User: What surface does this nanobody cover on its target, an addiction module protein from Lysobacter?

Target: MSYFNTLPNAADPHLLTAIIRTAKEECEHATWEELEPVLAEAWEDLRGADEPSWDLVVDEIQQASLATARNEPN

Starting nanobody: QVQLQESGGGLVQAGGSLRLSCAASGSTDRIIYMGWYRQAPGKEREQVAGIIGEGIALYADSVKGRFTISRDNDTVYLQMNSLKPEDTAVYYCAAYILRGGGSGGPYKYWGQGTQVTVSS

The two are predicted to dock like this:
Amino acid sequence: MSYFNTLPNAADPHLLTAIIRTAKEECEHATWEELEPVLAEAWEDLRGADEPSWDLVVDEIQQASLATARNEPN
Amino acid sequence: QVQLQESGGGLVQAGGSLRLSCAASGSTDRIIYMGWYRQAPGKEREQVAGIIGEGIALYADSVKGRFTISRDNDTVYLQMNSLKPEDTAVYYCAAYILRGGGSGGPYKYWGQGTQVTVSS
């Protein structure tokens, strides 16, 4: 077993869910490039100071926002 | 051009209630987020509550259970119950807007603020 004991500053699951749902809805009408800056500013305003910054979550959020449309299981 | 107009502030006794409103007007394309912030004298502005999209509300720990944010189209409301003197501040509305086309303006807009004063 190999891991680094880092103090976890996990994202607020309510905020994460809110951002992903909003991104899924808005990507029907806008590109990710148009949407990302707006979501980033909202994330930085709403997260706790000890929670991950946008740079640390953006790839996960982008993938989750597209998963239902493109990568259904099977 | 977007303007945010707050209303509903005032003086209230501890334990009382107020309802703040903030209406967005102007060239609003898509409002992604609306929220409330507050700033007391000598303190930094802090987040109070926000709605992302049209449905998911988020609250600062200090107001959970007492404040309720809601949104109806381009208007956001903050119902403030069980008010305490510590809630005294100027309350600001903010909106984050997804711009279309080549408009290129800022994403974030602020209202002018409305004073809430809670007396003991």
């Amino acid at each position: 077993m190999s891991y680094f004991n880092t103090l976890p500053n996990a994202a607020d699951p309510h905020l994460l869910t809110a951002i992903i749902r909003t991104a899924k809805e808005e990507c029907e009408h806008a590109t990710w490039e148009e949407l990302e800056p707006v979501l980033a500013e909202a994330w930085e305003d709403l997260r706790g100071a000890d929670e991950p910054s946008w740079d640390l979550v953006v790839d996960e959020i982008q993938q989750a926002s597209l998963a239902t449309a493109r990568n259904e299981p099977n | 051009q977007v303007q945010l107009q707050e209303s509903g502030g005032g003086l209230v006794q501890a334990g009382g209630s107020l309802r703040l409103s903030c209406a967005a007007s102007g060239s609003t394309d898509r409002i992604i987020y609306m929220g409330w912030y507050r700033q007391a004298p000598g303190k930094e502005r802090e987040q109070v509550a926000g709605i992302i999209g049209e449905g998911i509300a988020l609250y600062a720990d200090s107001v959970k259970g007492r404040f309720t944010i809601s949104r109806d189209n381009d208007t956001v409301y903050l119902q403030m119950n069980s008010l305490k003197p510590e809630d005294t501040a100027v309350y600001y509305c903010a909106a984050y807007i997804l711009r279309g086309g080549g408009s290129g303006g800022p994403y974030k807009y602020w209202g002018q603020g409305t004073q809430v004063t809670v007396s003991s």

Advisor: It covers a largely helical face, where hydrophobic target residues such as Leu15, Val38 and Leu46 lie among acidic ones such as Glu26, Glu41 and Asp45. Numbering is sequential along each chain, with no antibody scheme. All structures and binding effects here come from a prediction model, not from laboratory tests.

User: The first round changes the nanobody's leucine 58 to lysine, in CDR2. What happens?

Advisor: The modelled interaction gets stronger. Leucine rests against the target's His14 and Leu15, whereas lysine forms a salt bridge with Asp12 and lies along Leu46. That charge pairing plausibly helps, although the nanobody's Lys108 loses its bridge to target Asp45. This becomes the baseline.

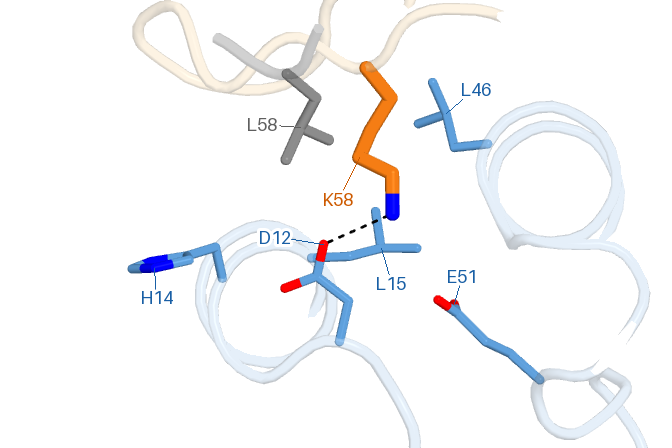
Leucine 58 to lysine, with the old side chain gray, the new one orange, and target Asp12, His14, Leu15 and Leu46 blue. These views use one predicted model apiece and draw its polar contacts as dashes; the text goes by what most predictions agree on, which may be fewer bonds.

User: What about glycine 50 to serine in CDR2, with tyrosine 107 to glutamine in CDR3?

Advisor: The pair is predicted to bind far worse and is dropped. Serine sits closer to target Leu46, but glutamine gives up the tyrosine's contacts with Pro37, Val38 and Glu41. Losing that aromatic cover may be costly, though serine could share the blame.

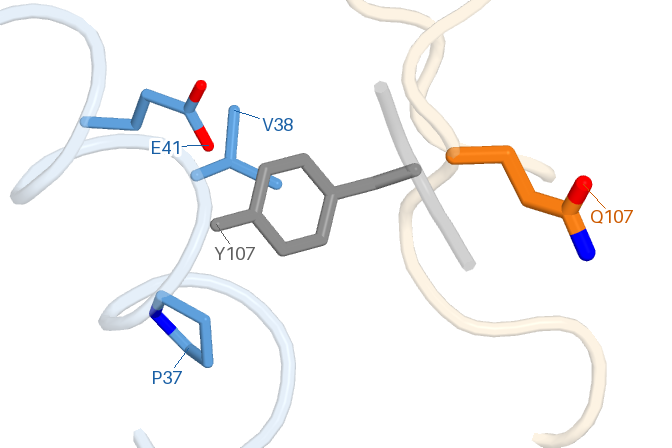
Tyrosine 107 to glutamine, with target Pro37, Val38 and Glu41.

User: And isoleucine 97 to valine, in CDR3?

Advisor: It is predicted to be harmless, with no gain, so the baseline stays. Isoleucine has no lasting contact with the target, and the shorter valine only grazes its Val38.

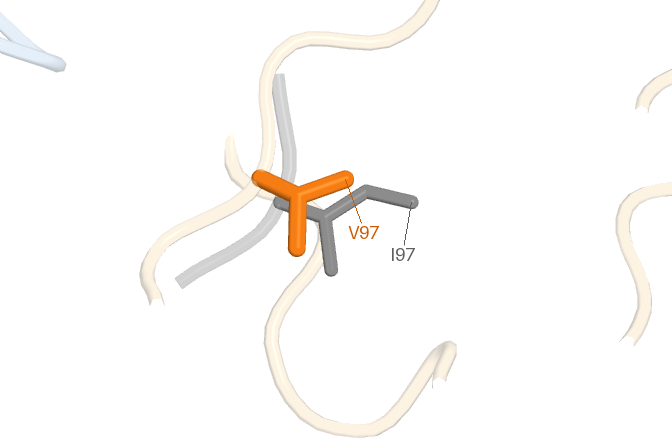
Isoleucine 97 to valine, with no target residue near enough to draw.

User: How do serine 103 to glutamine and tyrosine 107 to glutamate fare, both in CDR3?

Advisor: They are predicted to destabilize the complex and are discarded. Position 103 stays clear of the target either way. Glutamate abandons the ring's contacts and may be repelled by target Glu41, which also loses its salt bridge with the nanobody's Lys108.

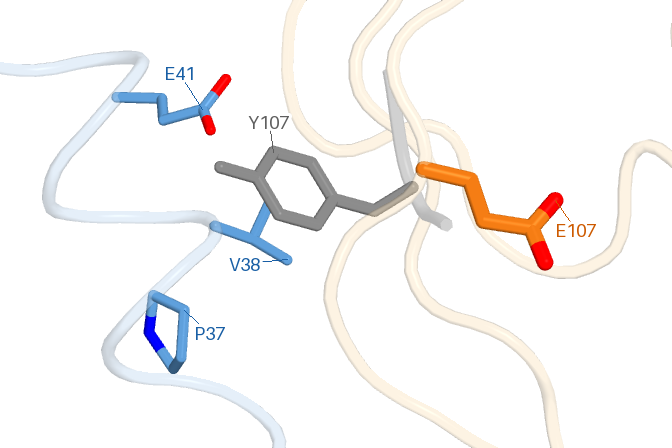
Tyrosine 107 to glutamate, with target Pro37, Val38 and Glu41.

User: What comes of leucine 98 to tyrosine and glycine 100 to isoleucine, also in CDR3?

Advisor: Together they are predicted to stabilize the complex, and both enter the baseline. Tyrosine keeps the leucine's contacts with target Glu34 and Leu35, extends to Ala30 and Val38, and hydrogen-bonds to Glu26. Isoleucine reaches target His29, which glycine does not. A ring with a polar tip seems suited to this mixed surface, but either substitution could contribute.

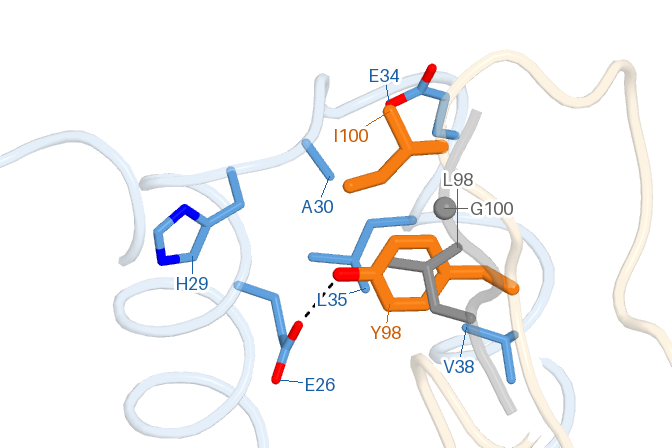
Leucine 98 to tyrosine and glycine 100 to isoleucine, with target Glu26, His29, Glu34, Leu35 and Val38.

User: Next is isoleucine 56 to alanine in CDR2, with glycine 101 to asparagine in CDR3.

Advisor: Predicted binding is essentially unchanged, and neither is kept. Alanine merely brushes target His14 and Ala18, where isoleucine sits firmly, so those contacts seem dispensable. Position 101 hydrogen-bonds to target Glu34 through its backbone, which asparagine does too.

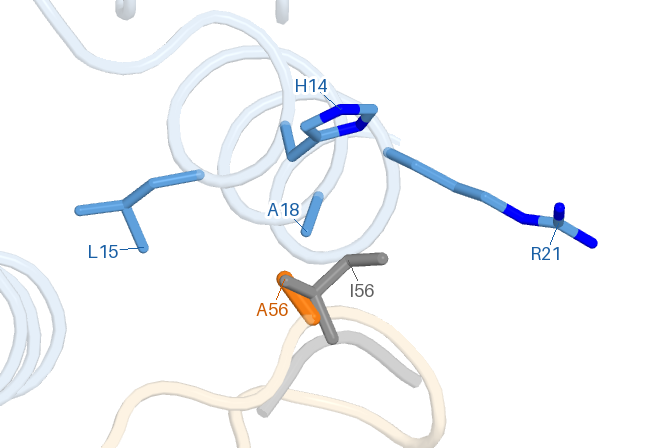
Isoleucine 56 to alanine, with target His14, Leu15 and Ala18.

User: What about arginine 30 to lysine in CDR1, with tyrosine 98 to phenylalanine?

Advisor: The modelled interaction gets much weaker, so the baseline holds. The nanobody shifts, and lysine bridges to target Glu25, whereas arginine only skims Glu26 and His29. Phenylalanine lacks the hydroxyl that bonds to target Glu26 and settles against Ile19, Thr22, Leu39 and Ala42. That hydroxyl may help fix the loop's position, though the pairing leaves this uncertain.

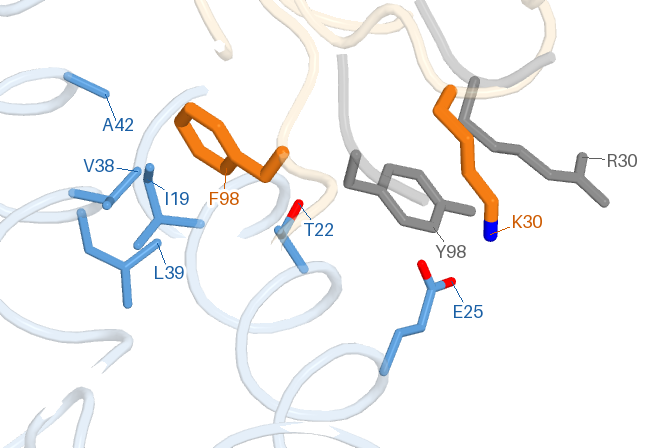
Tyrosine 98 to phenylalanine and arginine 30 to lysine, with the old binder overlaid on the new pose near target Ile19, Thr22, Glu25 and Leu39.

User: And isoleucine 56 to tyrosine, with arginine 99 to lysine in CDR3?

Advisor: This design is predicted to bind better and becomes the baseline. Tyrosine retains target His14 and Ala18, adds Leu15 and Leu46, and hydrogen-bonds to Asp12. The nanobody's Lys58 also gains a hydrogen bond to the backbone of target Asp45. Position 99 hardly meets target Glu34 before or after, so the broad ring is the likelier cause, though it is not isolated.

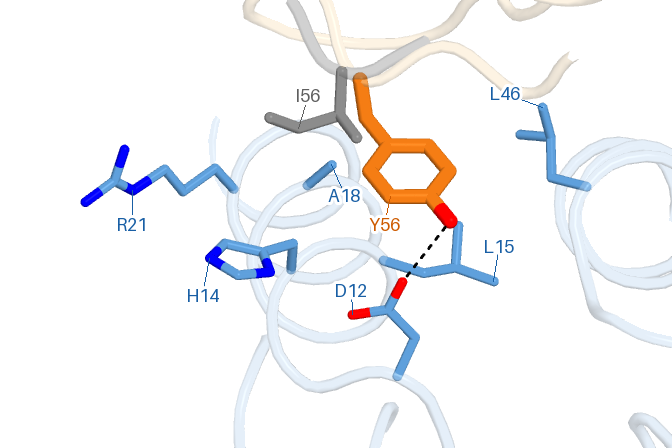
Isoleucine 56 to tyrosine, with target Asp12, His14, Leu15, Ala18 and Leu46.

User: How about tyrosine 33 to phenylalanine in CDR1, with tyrosine 98 to methionine?

Advisor: They are predicted to be very harmful and are left behind. Phenylalanine preserves the contacts with target Ala42, Asp45 and Leu46. Methionine covers much of the old site but loses target Val38 and the hydrogen bond to Glu26. That points toward position 98 without clearing position 33.

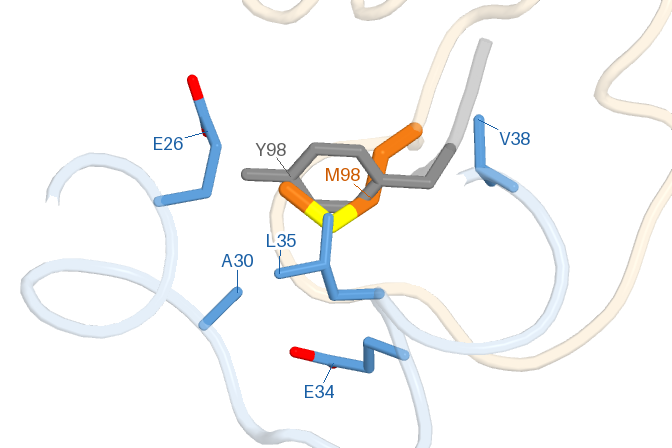
Tyrosine 98 to methionine, with target Glu26, Ala30, Glu34, Leu35 and Val38.

User: What does isoleucine 52 to leucine do, in CDR2?

Advisor: The modelled interaction holds about level, and isoleucine stays. Leucine keeps target Leu46 and trades Thr22 for Ala18 and Ile19. This hydrophobic patch apparently accepts either shape.

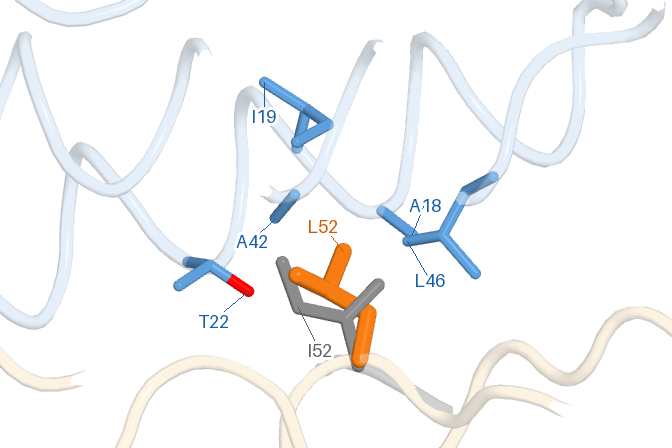
Isoleucine 52 to leucine, with target Ala18, Ile19, Thr22 and Leu46.

User: Now tyrosine 56 to glycine, with lysine 108 to valine in CDR3?

Advisor: Predicted binding is worse, so both are rejected. Glycine loses the hydrogen bond to target Asp12 and nearly all the ring's contacts. Valine cannot reproduce the lysine's salt bridge with target Glu41, and the nanobody's Lys58 loses its backbone partners too. Any of these losses could matter.

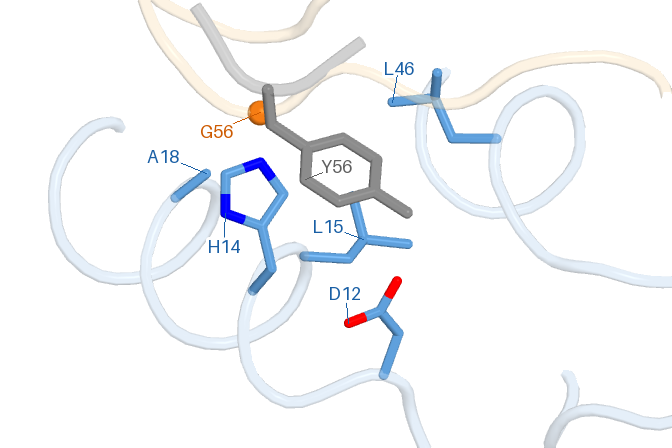
Tyrosine 56 to glycine, with target Asp12, His14, Leu15, Ala18 and Leu46.

User: And lysine 58 to tyrosine, with lysine 108 to histidine?

Advisor: The modelled interaction gets weaker, and both lysines remain. Tyrosine still touches target Leu46 but lacks the lysine's hydrogen bonds to the backbone of Asp45 and Arg47. Histidine replaces the salt bridge to target Glu41 with a hydrogen bond. Removing positive charge beside an acidic surface plausibly hurts.

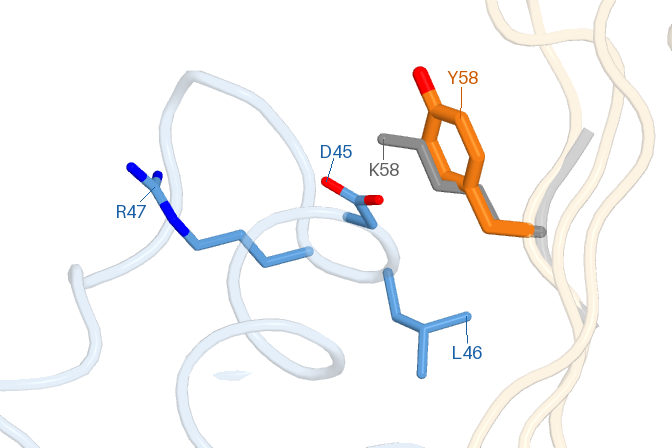
Lysine 58 to tyrosine, with target Asp45, Leu46 and Arg47.

User: What happens with tyrosine 96 to lysine, in CDR3?

Advisor: It is predicted to be neutral and is not adopted. Tyrosine lies against target Glu41 and hydrogen-bonds to Asp45, while lysine forms salt bridges with both. However, the nanobody's framework Tyr37 loses its hydrogen bond to target Asp45, and its Tyr33 leaves target Ala42, perhaps cancelling the gain.

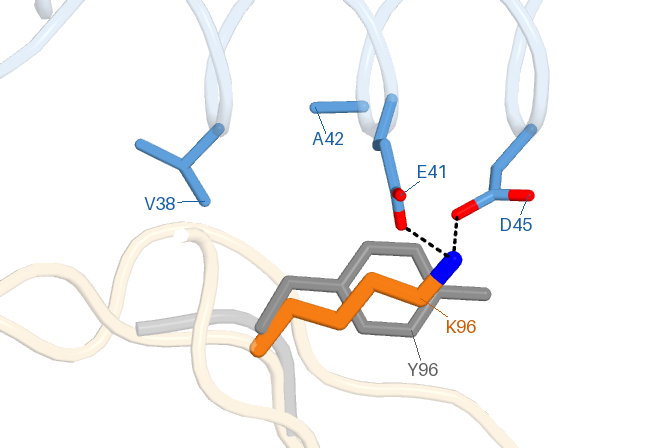
Tyrosine 96 to lysine, with target Glu41, Ala42 and Asp45.

User: What about arginine 30 to serine, with tyrosine 96 to arginine?

Advisor: Predicted binding stays about the same, as does the baseline. Serine gives up only faint contacts with target Glu26 and His29. Arginine at 96 bridges to target Glu41 and Asp45, but the nanobody's Tyr37 and Tyr33 suffer the same losses as with lysine, suggesting a similar trade.

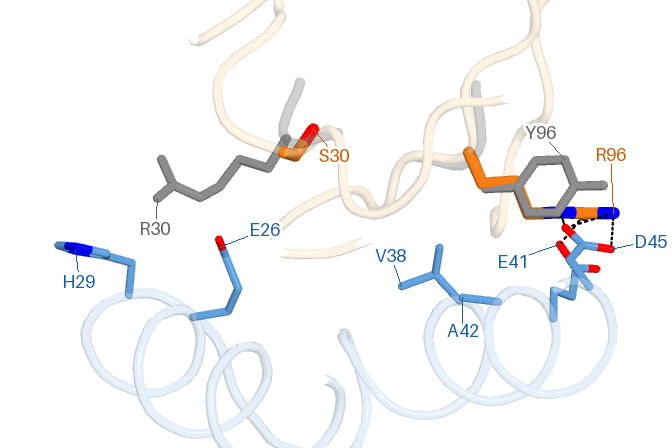
Tyrosine 96 to arginine and arginine 30 to serine, with target Glu26, His29, Glu41 and Asp45.

User: How do tyrosine 56 to aspartate and tyrosine 98 to leucine fare?

Advisor: They are predicted to destabilize the complex greatly, and neither is kept. The nanobody adopts a different pose. Aspartate loses hold of the target, possibly repelled by its Asp12, and leucine lands on Ile19, Thr22 and Ala42, away from Glu26. Leucine occupies position 98 in the starting design too, so it may not explain the move alone.

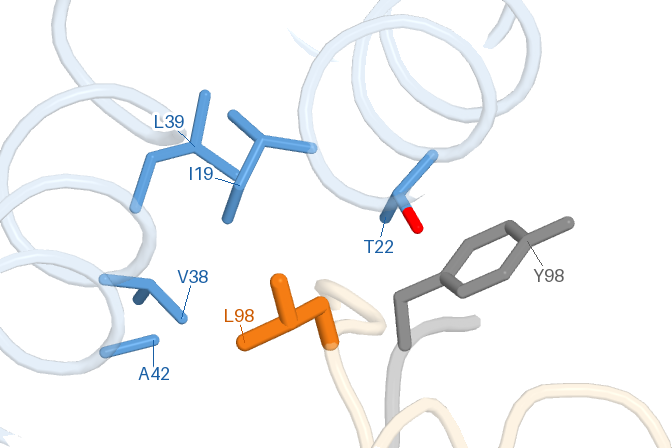
Tyrosine 98 to leucine, with the old binder overlaid on the new pose near target Ile19, Thr22 and Ala42.

User: And isoleucine 97 to valine, on the present baseline?

Advisor: Again it is predicted to be harmless but no help, so isoleucine stays. Both side chains only graze target Val38, leaving little to gain or lose.

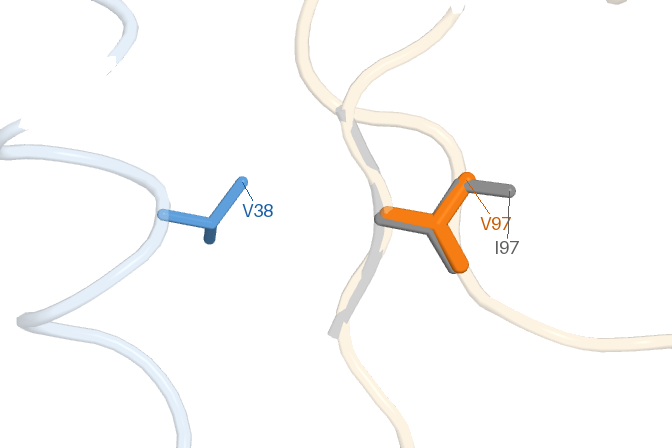
Isoleucine 97 to valine, with target Val38.

User: What about arginine 30 to glycine, with lysine 58 to glutamine?

Advisor: The pair is predicted to bind worse and is set aside. Glycine removes only marginal contacts. Glutamine stays beside target Leu46 but loses the hydrogen bonds to the backbone of Asp45 and Arg47. Since the serine variant at 30 is tolerated, losing lysine seems the likelier cause, though glycine could also loosen CDR1.

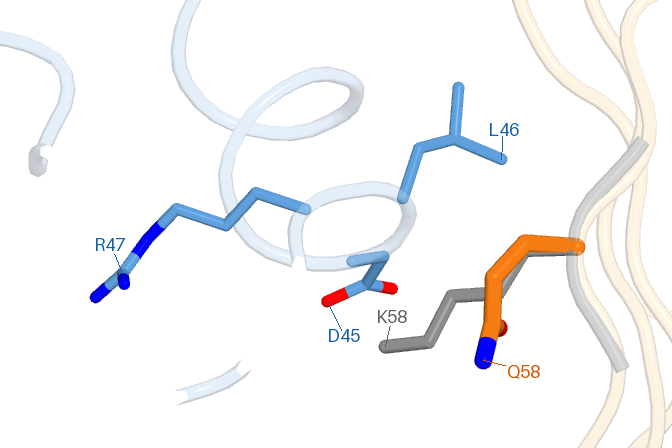
Lysine 58 to glutamine, with target Asp45, Leu46 and Arg47.

User: Which design comes out best overall?

Advisor: The baseline from round eight, carrying Tyr56, Lys58, Tyr98, Lys99 and Ile100. It is predicted to bind far better than the start, with a confidently modelled interface.

Final nanobody: QVQLQESGGGLVQAGGSLRLSCAASGSTDRIIYMGWYRQAPGKEREQVAGIIGEGYAKYADSVKGRFTISRDNDTVYLQMNSLKPEDTAVYYCAAYIYKIGGSGGPYKYWGQGTQVTVSS

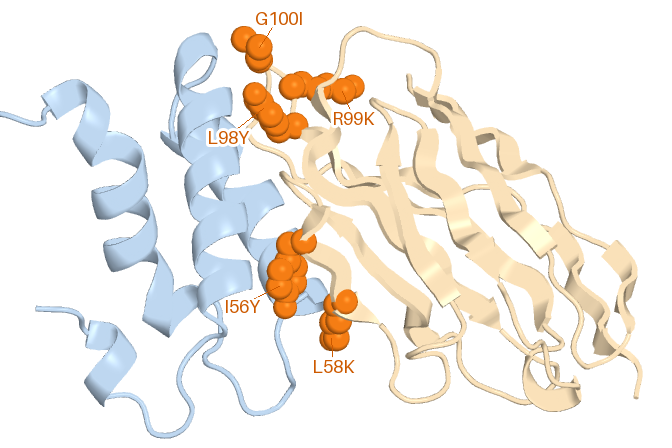
The final complex, with the target pale blue, the nanobody pale orange, and side chains that differ from the start as orange spheres.

User: So what does this target want from a binder?

Advisor: The predictions favor tyrosines that cover hydrophobic surface while hydrogen-bonding to an acid: nanobody Tyr56 spans target Leu15 and Leu46 and reaches Asp12, while Tyr98 spans target Leu35 and Val38 and reaches Glu26. They also favor lysine at 58, beside the backbone of target Asp45 and Arg47, and probably at 108, opposite Glu41.

The nanobody's Ile32, Tyr33, Ile52 and Ile100 supply further packing, and its Tyr37 and Tyr96 hydrogen-bond to target Asp45. Position 52 also accepts leucine, 97 accepts valine, and 96 accepts a positive charge, all without predicted gain.

The predictions argue against replacing Tyr98, removing the lysines at 58 and 108, putting glycine or aspartate at 56, or putting glutamine or glutamate at 107. Those warnings all come from paired substitutions, so each position's share remains an inference.